# Residue replacements in a minibinder against a PC4 domain protein

The target was the transcriptional coactivator p15 (PC4) C-terminal domain-containing protein from the Terrabacteria group.

Target sequence: MSEIKFEKLEHIATLAETSGGYTLEVNLVSWNDKEAKVDIRRWDPQGNPKKGIALSTTEALEAAEAILQKVNF

Starting binder sequence: NSLEDLLSLFGDLSASEKLNIAFAILGTLMQRGGASKKTKNRFIRLAKKNYNEDVRKELMKIIREAKKKGSDKEIYKYLARKLEKLIKKLEAMQ

Modelled complex:
Amino acid sequence: MSEIKFEKLEHIATLAETSGGYTLEVNLVSWNDKEAKVDIRRWDPQGNPKKGIALSTTEALEAAEAILQKVNF
Amino acid sequence: NSLEDLLSLFGDLSASEKLNIAFAILGTLMQRGGASKKTKNRFIRLAKKNYNEDVRKELMKIIREAKKKGSDKEIYKYLARKLEKLIKKLEAMQ
């Protein structure tokens, strides 16, 4: 039985703190010793990863473009 | 799918907070391309401070061109180069 391993290599931004002390963060995260990815994810108060997504380089670019295209000034 | 998951995370975020995600993504990718942490932080700060239609158009152009590169390493290198040029442009406008 294998465990999910992660390493938060760099904290990039904390976007919000929600009820119960959860944060929404952008980090650079390595999952299971794989190459680190841009990761947008909630974290509980103990630092455990919760709902979020790990983005490939292309997915990260698509996400950035979509935000810029859709968010009004 | 990944986009739907990302959209669910954005539900409570303001326009400014959503833009900060885009800037953080670009800053992270430019750092992987060789930009220093100081330069990444400067990009994020200047993008936030100076965001307007011209900056938006320039960033979208940079992203579209970066997507055409043949590897992640070339994408990162391109982003570092172009975003550092944008930093200089924004600083000259201060």

Every structure and outcome reported here was predicted, and none rests on a binding measurement.

## 1. Leu6Asp, Leu9Ala and Tyr51Phe

In the starting binder, the first template, Leu6 and Leu9 of helix 1 touched target Ile40 and target Lys51 and Gly52, respectively. Loop residue Tyr51 lay against target Leu68 and Phe73.

The variant ranked level with the template and was not kept. Asp6 formed a salt bridge with target Arg42, Ala9 only grazed the target, and Phe51 preserved the tyrosine's packing. The new charge pair may have offset the lost hydrophobic contacts.

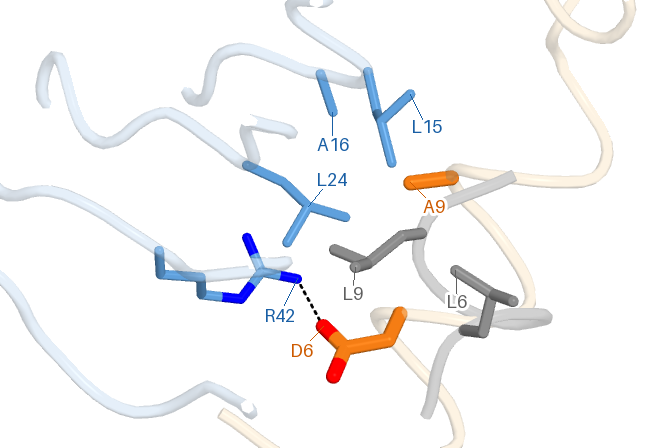
Leu9Ala and Leu6Asp near target Leu15, Ala16, Leu24 and Arg42, with the old binder overlaid on the new pose (old side chains gray, new ones orange, target residues blue). Here and below, any dashes link polar atoms that lie close in one sampled model; the discussion ignores those that don't recur across predictions.

## 2. Met60Arg

Met60, in binder helix 4, rested on target Leu68 and Gln69. Its replacement left the ranking essentially unchanged, and the template stood. Arg60 turned to form a salt bridge with target Glu65, apparently an even trade for the methionine's packing.

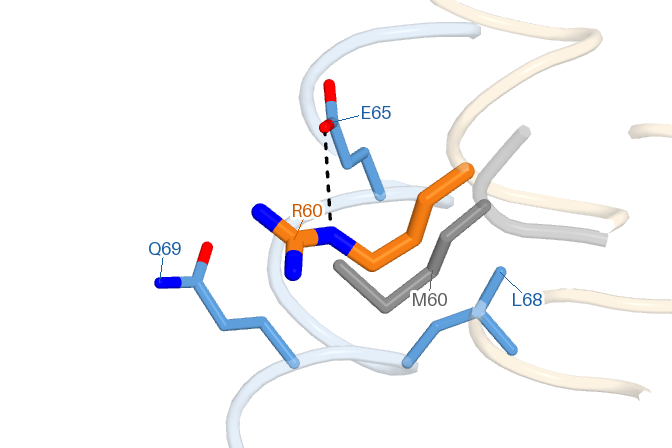
Met60Arg with target Glu65, Leu68 and Gln69.

## 3. Leu13Met

Leu13, in the loop after binder helix 1, contacted target Leu24. The variant was neither superior nor inferior by the score and was set aside. Methionine, similarly sized and nonpolar, made the same contact.

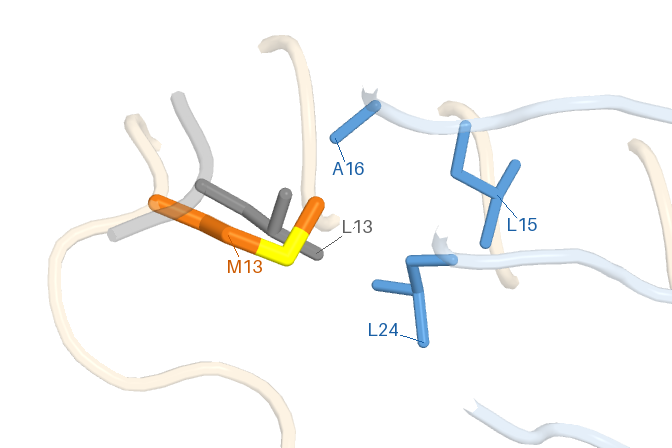
Leu13Met with target Leu15, Ala16 and Leu24.

## 4. Leu26Met, Leu59Asp and Lys67Tyr

Leu26 in binder helix 2 touched target Ala64. In helix 4, Leu59 touched target Leu68, while Lys67 lay along target Leu61 and formed salt bridges with Glu62 and Glu65.

This variant was predicted to bind far worse and was discarded. It could not be placed reliably on the target, so its contacts were unknown. Burying the charge of Asp59 against a leucine was a plausible cause, although that replacement was not tested alone.

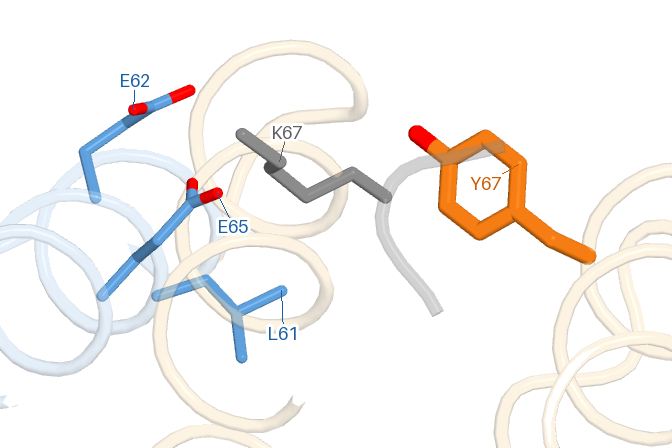
Lys67Tyr with target Leu61, Glu62 and Glu65, the variant overlaid on the earlier design's pose.

## 5. Lys67Asn

Binder Lys67, the partner of target Leu61, Glu62 and Glu65, was next replaced alone. The result was comparable in silico, and the template was retained. Asn67 kept only the Leu61 contact, which binder Leu79 now shared. The two salt bridges therefore seemed dispensable, as solvent-exposed ones often are.

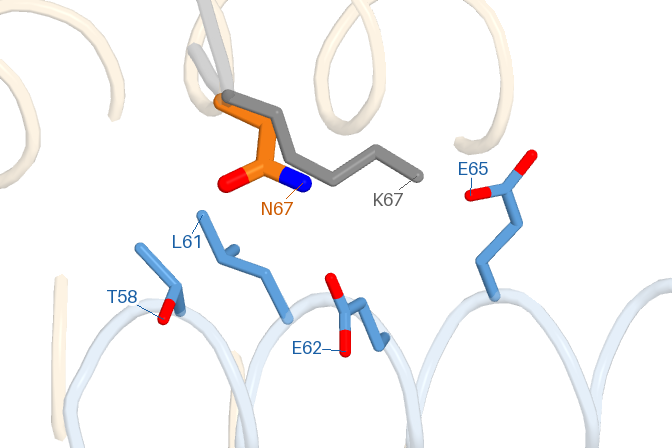
Lys67Asn with target Thr58, Leu61, Glu62 and Glu65.

## 6. Leu13Ile, Ile21Tyr and Lys67His

Ile21, in binder helix 2, sat against target Leu15 and Ile67. It was replaced together with Leu13, which touched target Leu24, and Lys67, which paired with the two target glutamates.

The variant ranked lower and was dropped. Ile13 made no stable contact, Tyr21 kept target Leu15 but lost Ile67, and His67 touched target Thr58, Leu61 and Glu62. Since losing the salt bridges had been tolerated, poorer nonpolar packing at binder positions 13 and 21 was the likelier explanation.

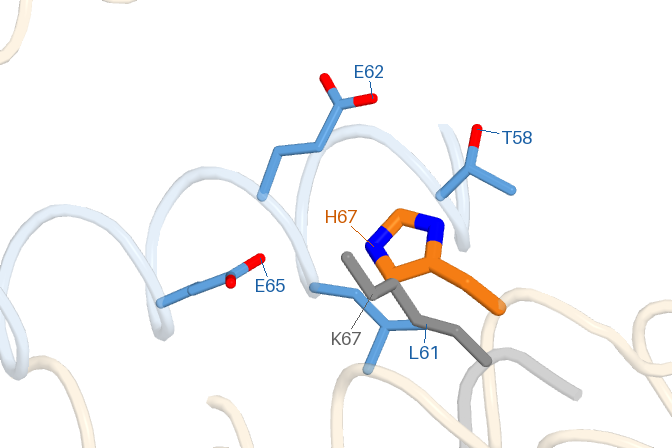
Lys67His with target Thr58, Leu61, Glu62 and Glu65.

## 7. Ile21Val

This replacement removed one carbon from the binder side chain touching target Leu15 and Ile67. Predicted binding was about the same, so the template stayed. Val21 reached both residues, suggesting that the extra carbon contributed little.

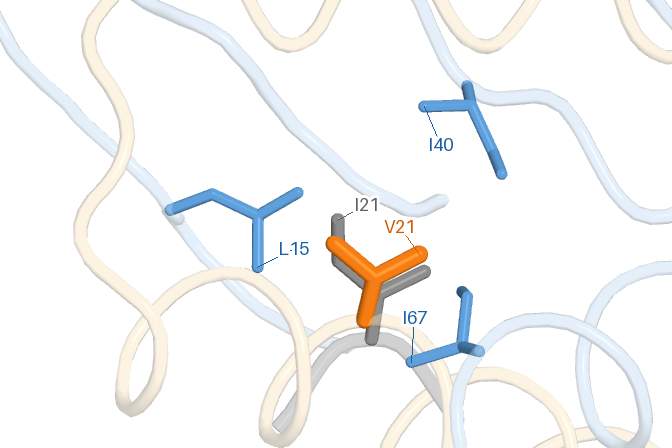
Ile21Val with target Leu15, Ile40 and Ile67.

## 8. Ser2Ala

Ser2, at the start of binder helix 1, only brushed target Ile53 and Glu59. The variant outperformed the template in silico and took its place.

Ala2 was similarly peripheral, near target Glu59 and Ala63. Elsewhere, binder Phe10 gained contact with target Arg42, and binder Arg32 with target Leu28. Alanine's preference for helices may have helped, but its own contacts did not explain the gain.

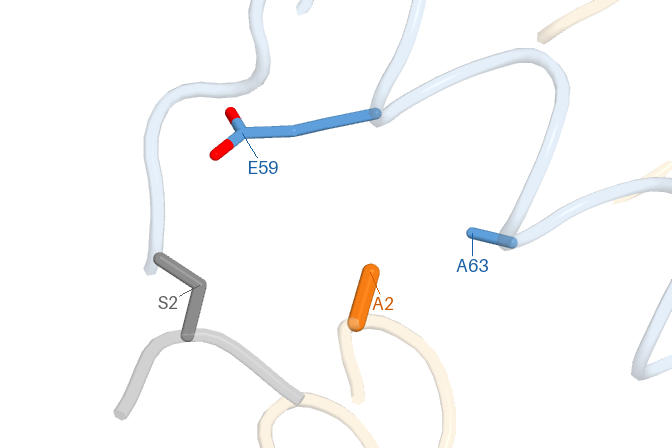
Ser2Ala with target Glu59 and Ala63, the old binder overlaid on the new pose.

## 9. Met60Arg

Binder Met60, still against target Leu68 and Gln69, was replaced again in the Ala2 template. The ranking held steady and methionine was kept. This time Arg60 took over both contacts without a salt bridge, so either long side chain seemed adequate.

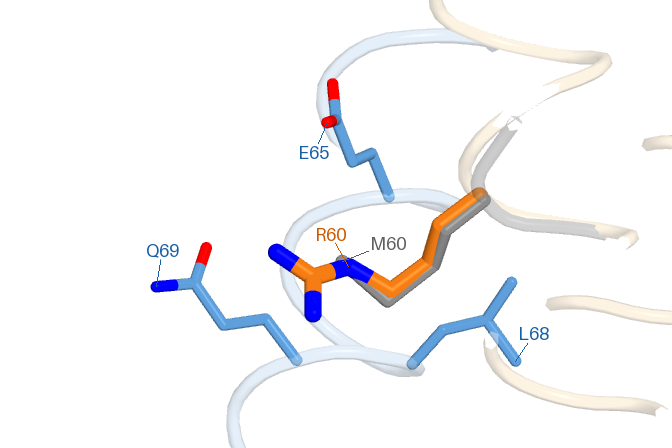
Met60Arg with target Glu65, Leu68 and Gln69.

## 10. Ile21Phe, Lys37Tyr and Asn52Tyr

Binder Ile21 touched target Leu15 and Ile67, Lys37 in helix 3 lay against target Glu10, and loop residue Asn52 skimmed target Phe73.

The combination was inferior by the score and was rejected. Phe21 extended its contacts to target Val26 and Ile40, but binder Ile25 lost Ile40 and helix 1 lost some packing. Tyr37 had no lasting partner, and Tyr52 remained marginal. The ring at position 21 may have crowded its neighbours, although removing a positive charge beside target Glu10 could also have mattered.

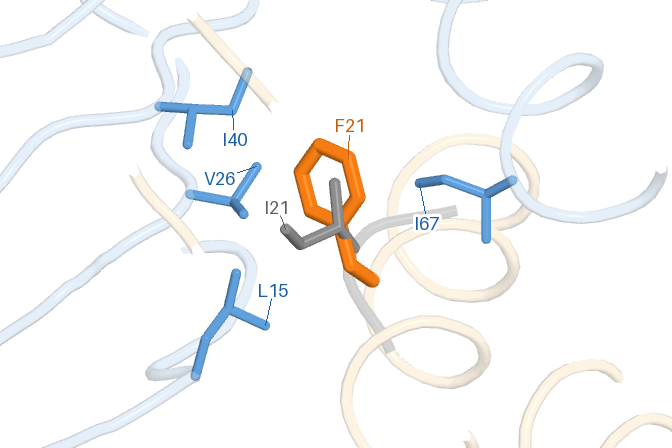
Ile21Phe with target Leu15, Val26, Ile40 and Ile67.

## 11. Ile21Thr

A smaller, partly polar residue was substituted for binder Ile21, against target Leu15 and Ile67. The variant ranked higher and became the template.

Thr21 kept both contacts. Binder Leu9 gained target Ile40, while binder Phe10 shifted from target Leu24, Ile40 and Arg42 to Ile67. Helix 1 may have settled more favorably, but size alone was no explanation, because the similarly shaped valine had made no difference in the earlier template. No hydrogen bond to the target accounted for the gain.

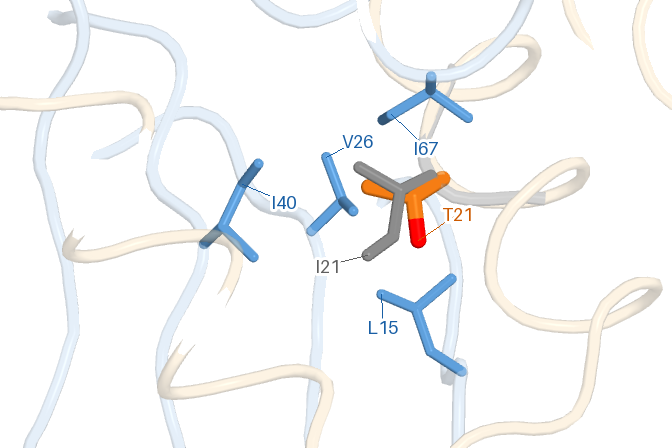
Ile21Thr with target Leu15, Val26, Ile40 and Ile67.

## 12. Leu13Ser, Lys18Arg and Arg56Glu

Binder Leu13 touched target Leu24, Lys18 in helix 2 touched target Val71, and Arg56 in helix 4 lay across target Leu68 and Phe73.

The variant underperformed by a wide margin in silico and was abandoned. Ser13 had no persistent contact, Arg18 and Glu56 met the target only faintly, and binder Leu19 lost target Val71. Packing thus weakened at several nonpolar sites at once, which probably caused the drop, though no single replacement could be blamed.

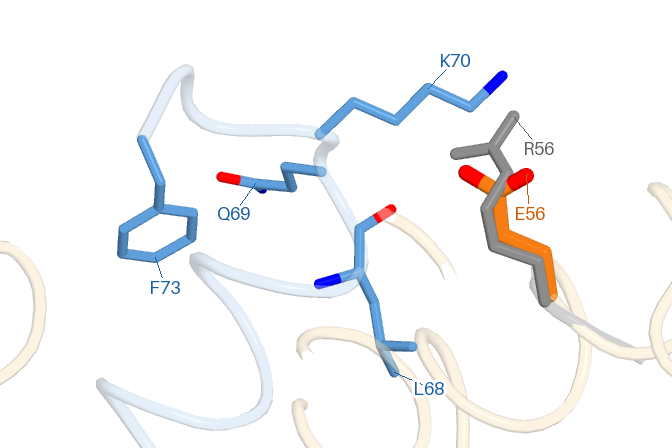
Arg56Glu with target Leu68, Gln69, Lys70 and Phe73.

## 13. Leu13Phe, Ala24Arg and Ile44Gln

Besides Leu13, on target Leu24, this variant replaced Ala24 in binder helix 2, which faced target Val26, and Ile44 in helix 3, which just reached target Ile12.

It was predicted to bind worse and was not adopted. Phe13 moved to target Thr14 and Leu15, Arg24 hydrogen-bonded to the backbone of target His11 and Ile12, and Gln44 made no regular contact. Binder residues 2, 5 and 9 each lost a contact, suggesting that the larger side chains displaced helix 1.

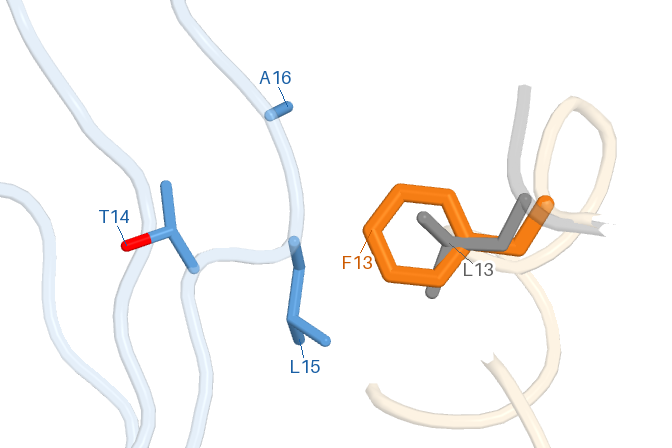
Leu13Phe with target Thr14, Leu15 and Ala16, the old binder overlaid on the new pose.

## 14. Leu6Ala, Ala24Gln and Lys37Tyr

In the template, Leu6 covered target Ile40 and Ile53, Ala24 faced target Val26, and Lys37 adjoined target Glu10.

The variant ranked below the template, which was retained. Ala6 reached only target Ile40, Gln24 pointed toward target Ile12, and Tyr37 again lacked a partner. Like arginine, glutamine may have been too long for the space beside target Val26, but the other two replacements also gave up contacts.

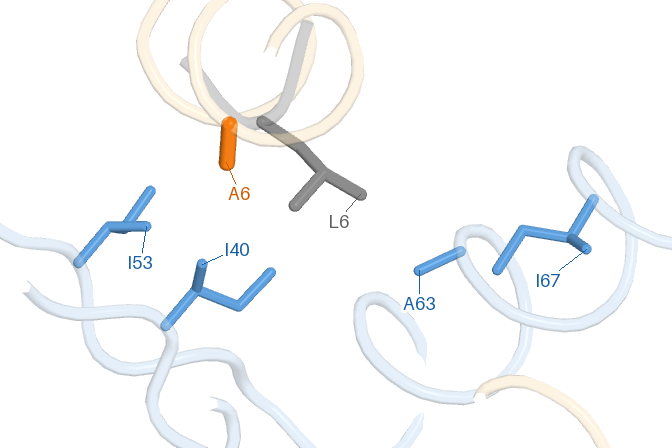
Leu6Ala with target Ile40, Ile53, Ala63 and Ile67.

## 15. Leu6Val, Phe10Leu and Asn20Leu

In binder helix 1, Leu6 touched target Ile40 and Ile53, and Phe10 touched target Ile67. Asn20, in helix 2, made only glancing contact with target Leu15.

This variant was superior by the score, and all three replacements were carried forward. Val6 contacted target Ile40, Leu55 and Ala63, Leu10 kept target Ile67, and Leu20 packed against target Ala13 and Leu15. Binder Leu13 also gained target Leu15. Broader aliphatic coverage of the target's strands was a likely reason, although individual contributions were not separated.

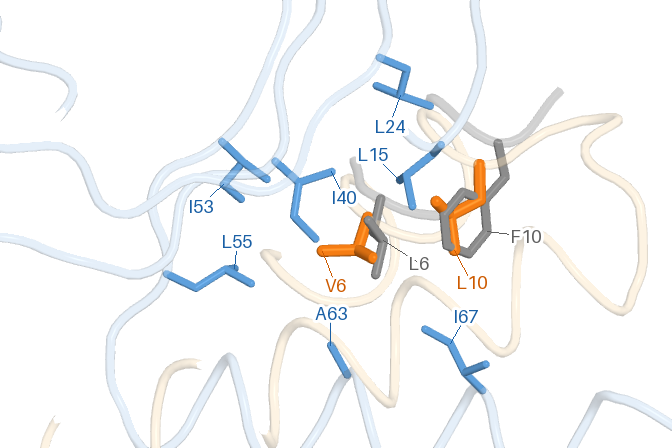
Leu6Val and Phe10Leu with target Leu15, Leu24, Ile40, Ile53, Leu55, Ala63 and Ile67.

## 16. Leu10Gln, Leu13Tyr and Phe23Leu

Binder Leu10 rested on target Ile67 and Leu13 on target Leu15 and Leu24, while Phe23 in helix 2 scarcely reached target Leu68.

The variant underperformed in silico, leaving the template in place. Tyr13 touched target Ala16 and Leu24 and hydrogen-bonded to Arg42. However, Gln10 largely withdrew from target Ile67, Leu23 made no consistent contact, and binder Lys18 and Leu19 both lost target Val71. The hydrogen bond apparently did not make up for the lost packing.

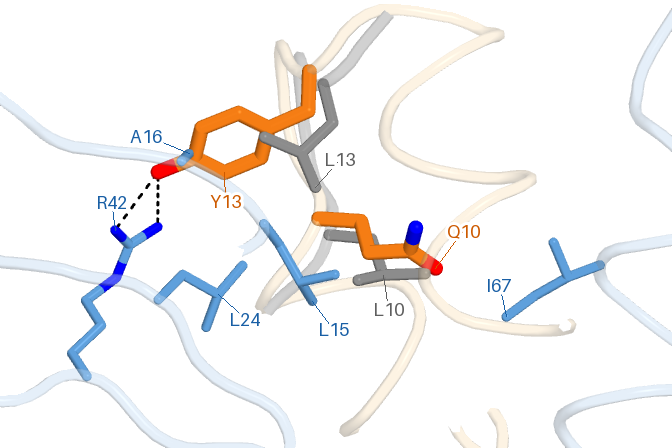
Leu13Tyr and Leu10Gln with target Leu15, Ala16, Leu24, Arg42 and Ile67.

## The best design and the target's preferences

Variant 15 was the best overall, carrying Ser2Ala, Leu6Val, Phe10Leu, Asn20Leu and Ile21Thr. It ranked far higher than the starting binder, and its interface was predicted with confidence.

Final binder sequence: NALEDVLSLLGDLSASEKLLTAFAILGTLMQRGGASKKTKNRFIRLAKKNYNEDVRKELMKIIREAKKKGSDKEIYKYLARKLEKLIKKLEAMQ

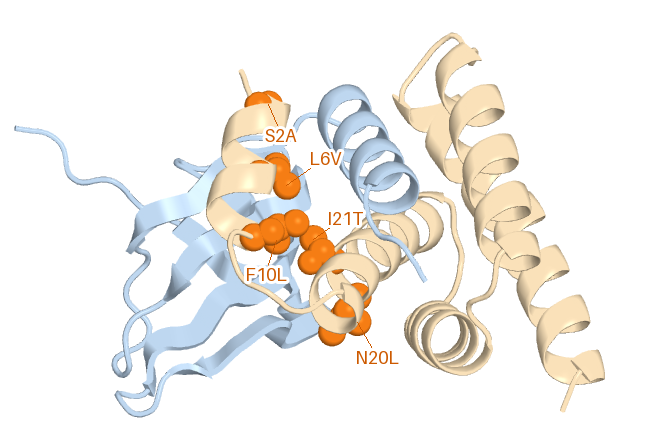
The final complex, with the target in pale blue, the binder in pale orange and side chains that differ from the start as orange spheres.

The predictions favored compact, mostly nonpolar side chains against the target's strands and helix, particularly Leu15, Leu24, Val26, Ile40 and Ile67. In the binder, this meant valine at position 6, leucine at 10 and 20, leucine or methionine at 13, threonine at 21 and alanine at 24, with a peripheral alanine at 2.

The best design also kept binder Ala22, Ile25, Leu26, Leu29, Leu59 and Ile63 along the helical face formed by target Leu61, Ala64 and Leu68, and binder Lys18, Leu19 and Arg56 against target Val71 and Phe73. Polar contacts to target Glu10, Glu35 and Thr57 were retained but never tested in isolation. Binder position 60 tolerated arginine, and position 67 asparagine.

Added salt bridges and hydrogen bonds brought no evident benefit when packing was lost. The predictions argued against aromatic rings at binder positions 13, 21 and 37, long side chains at 24, glutamine at 10, and acids at 56 and 59, though each of these warnings came from variants with several replacements.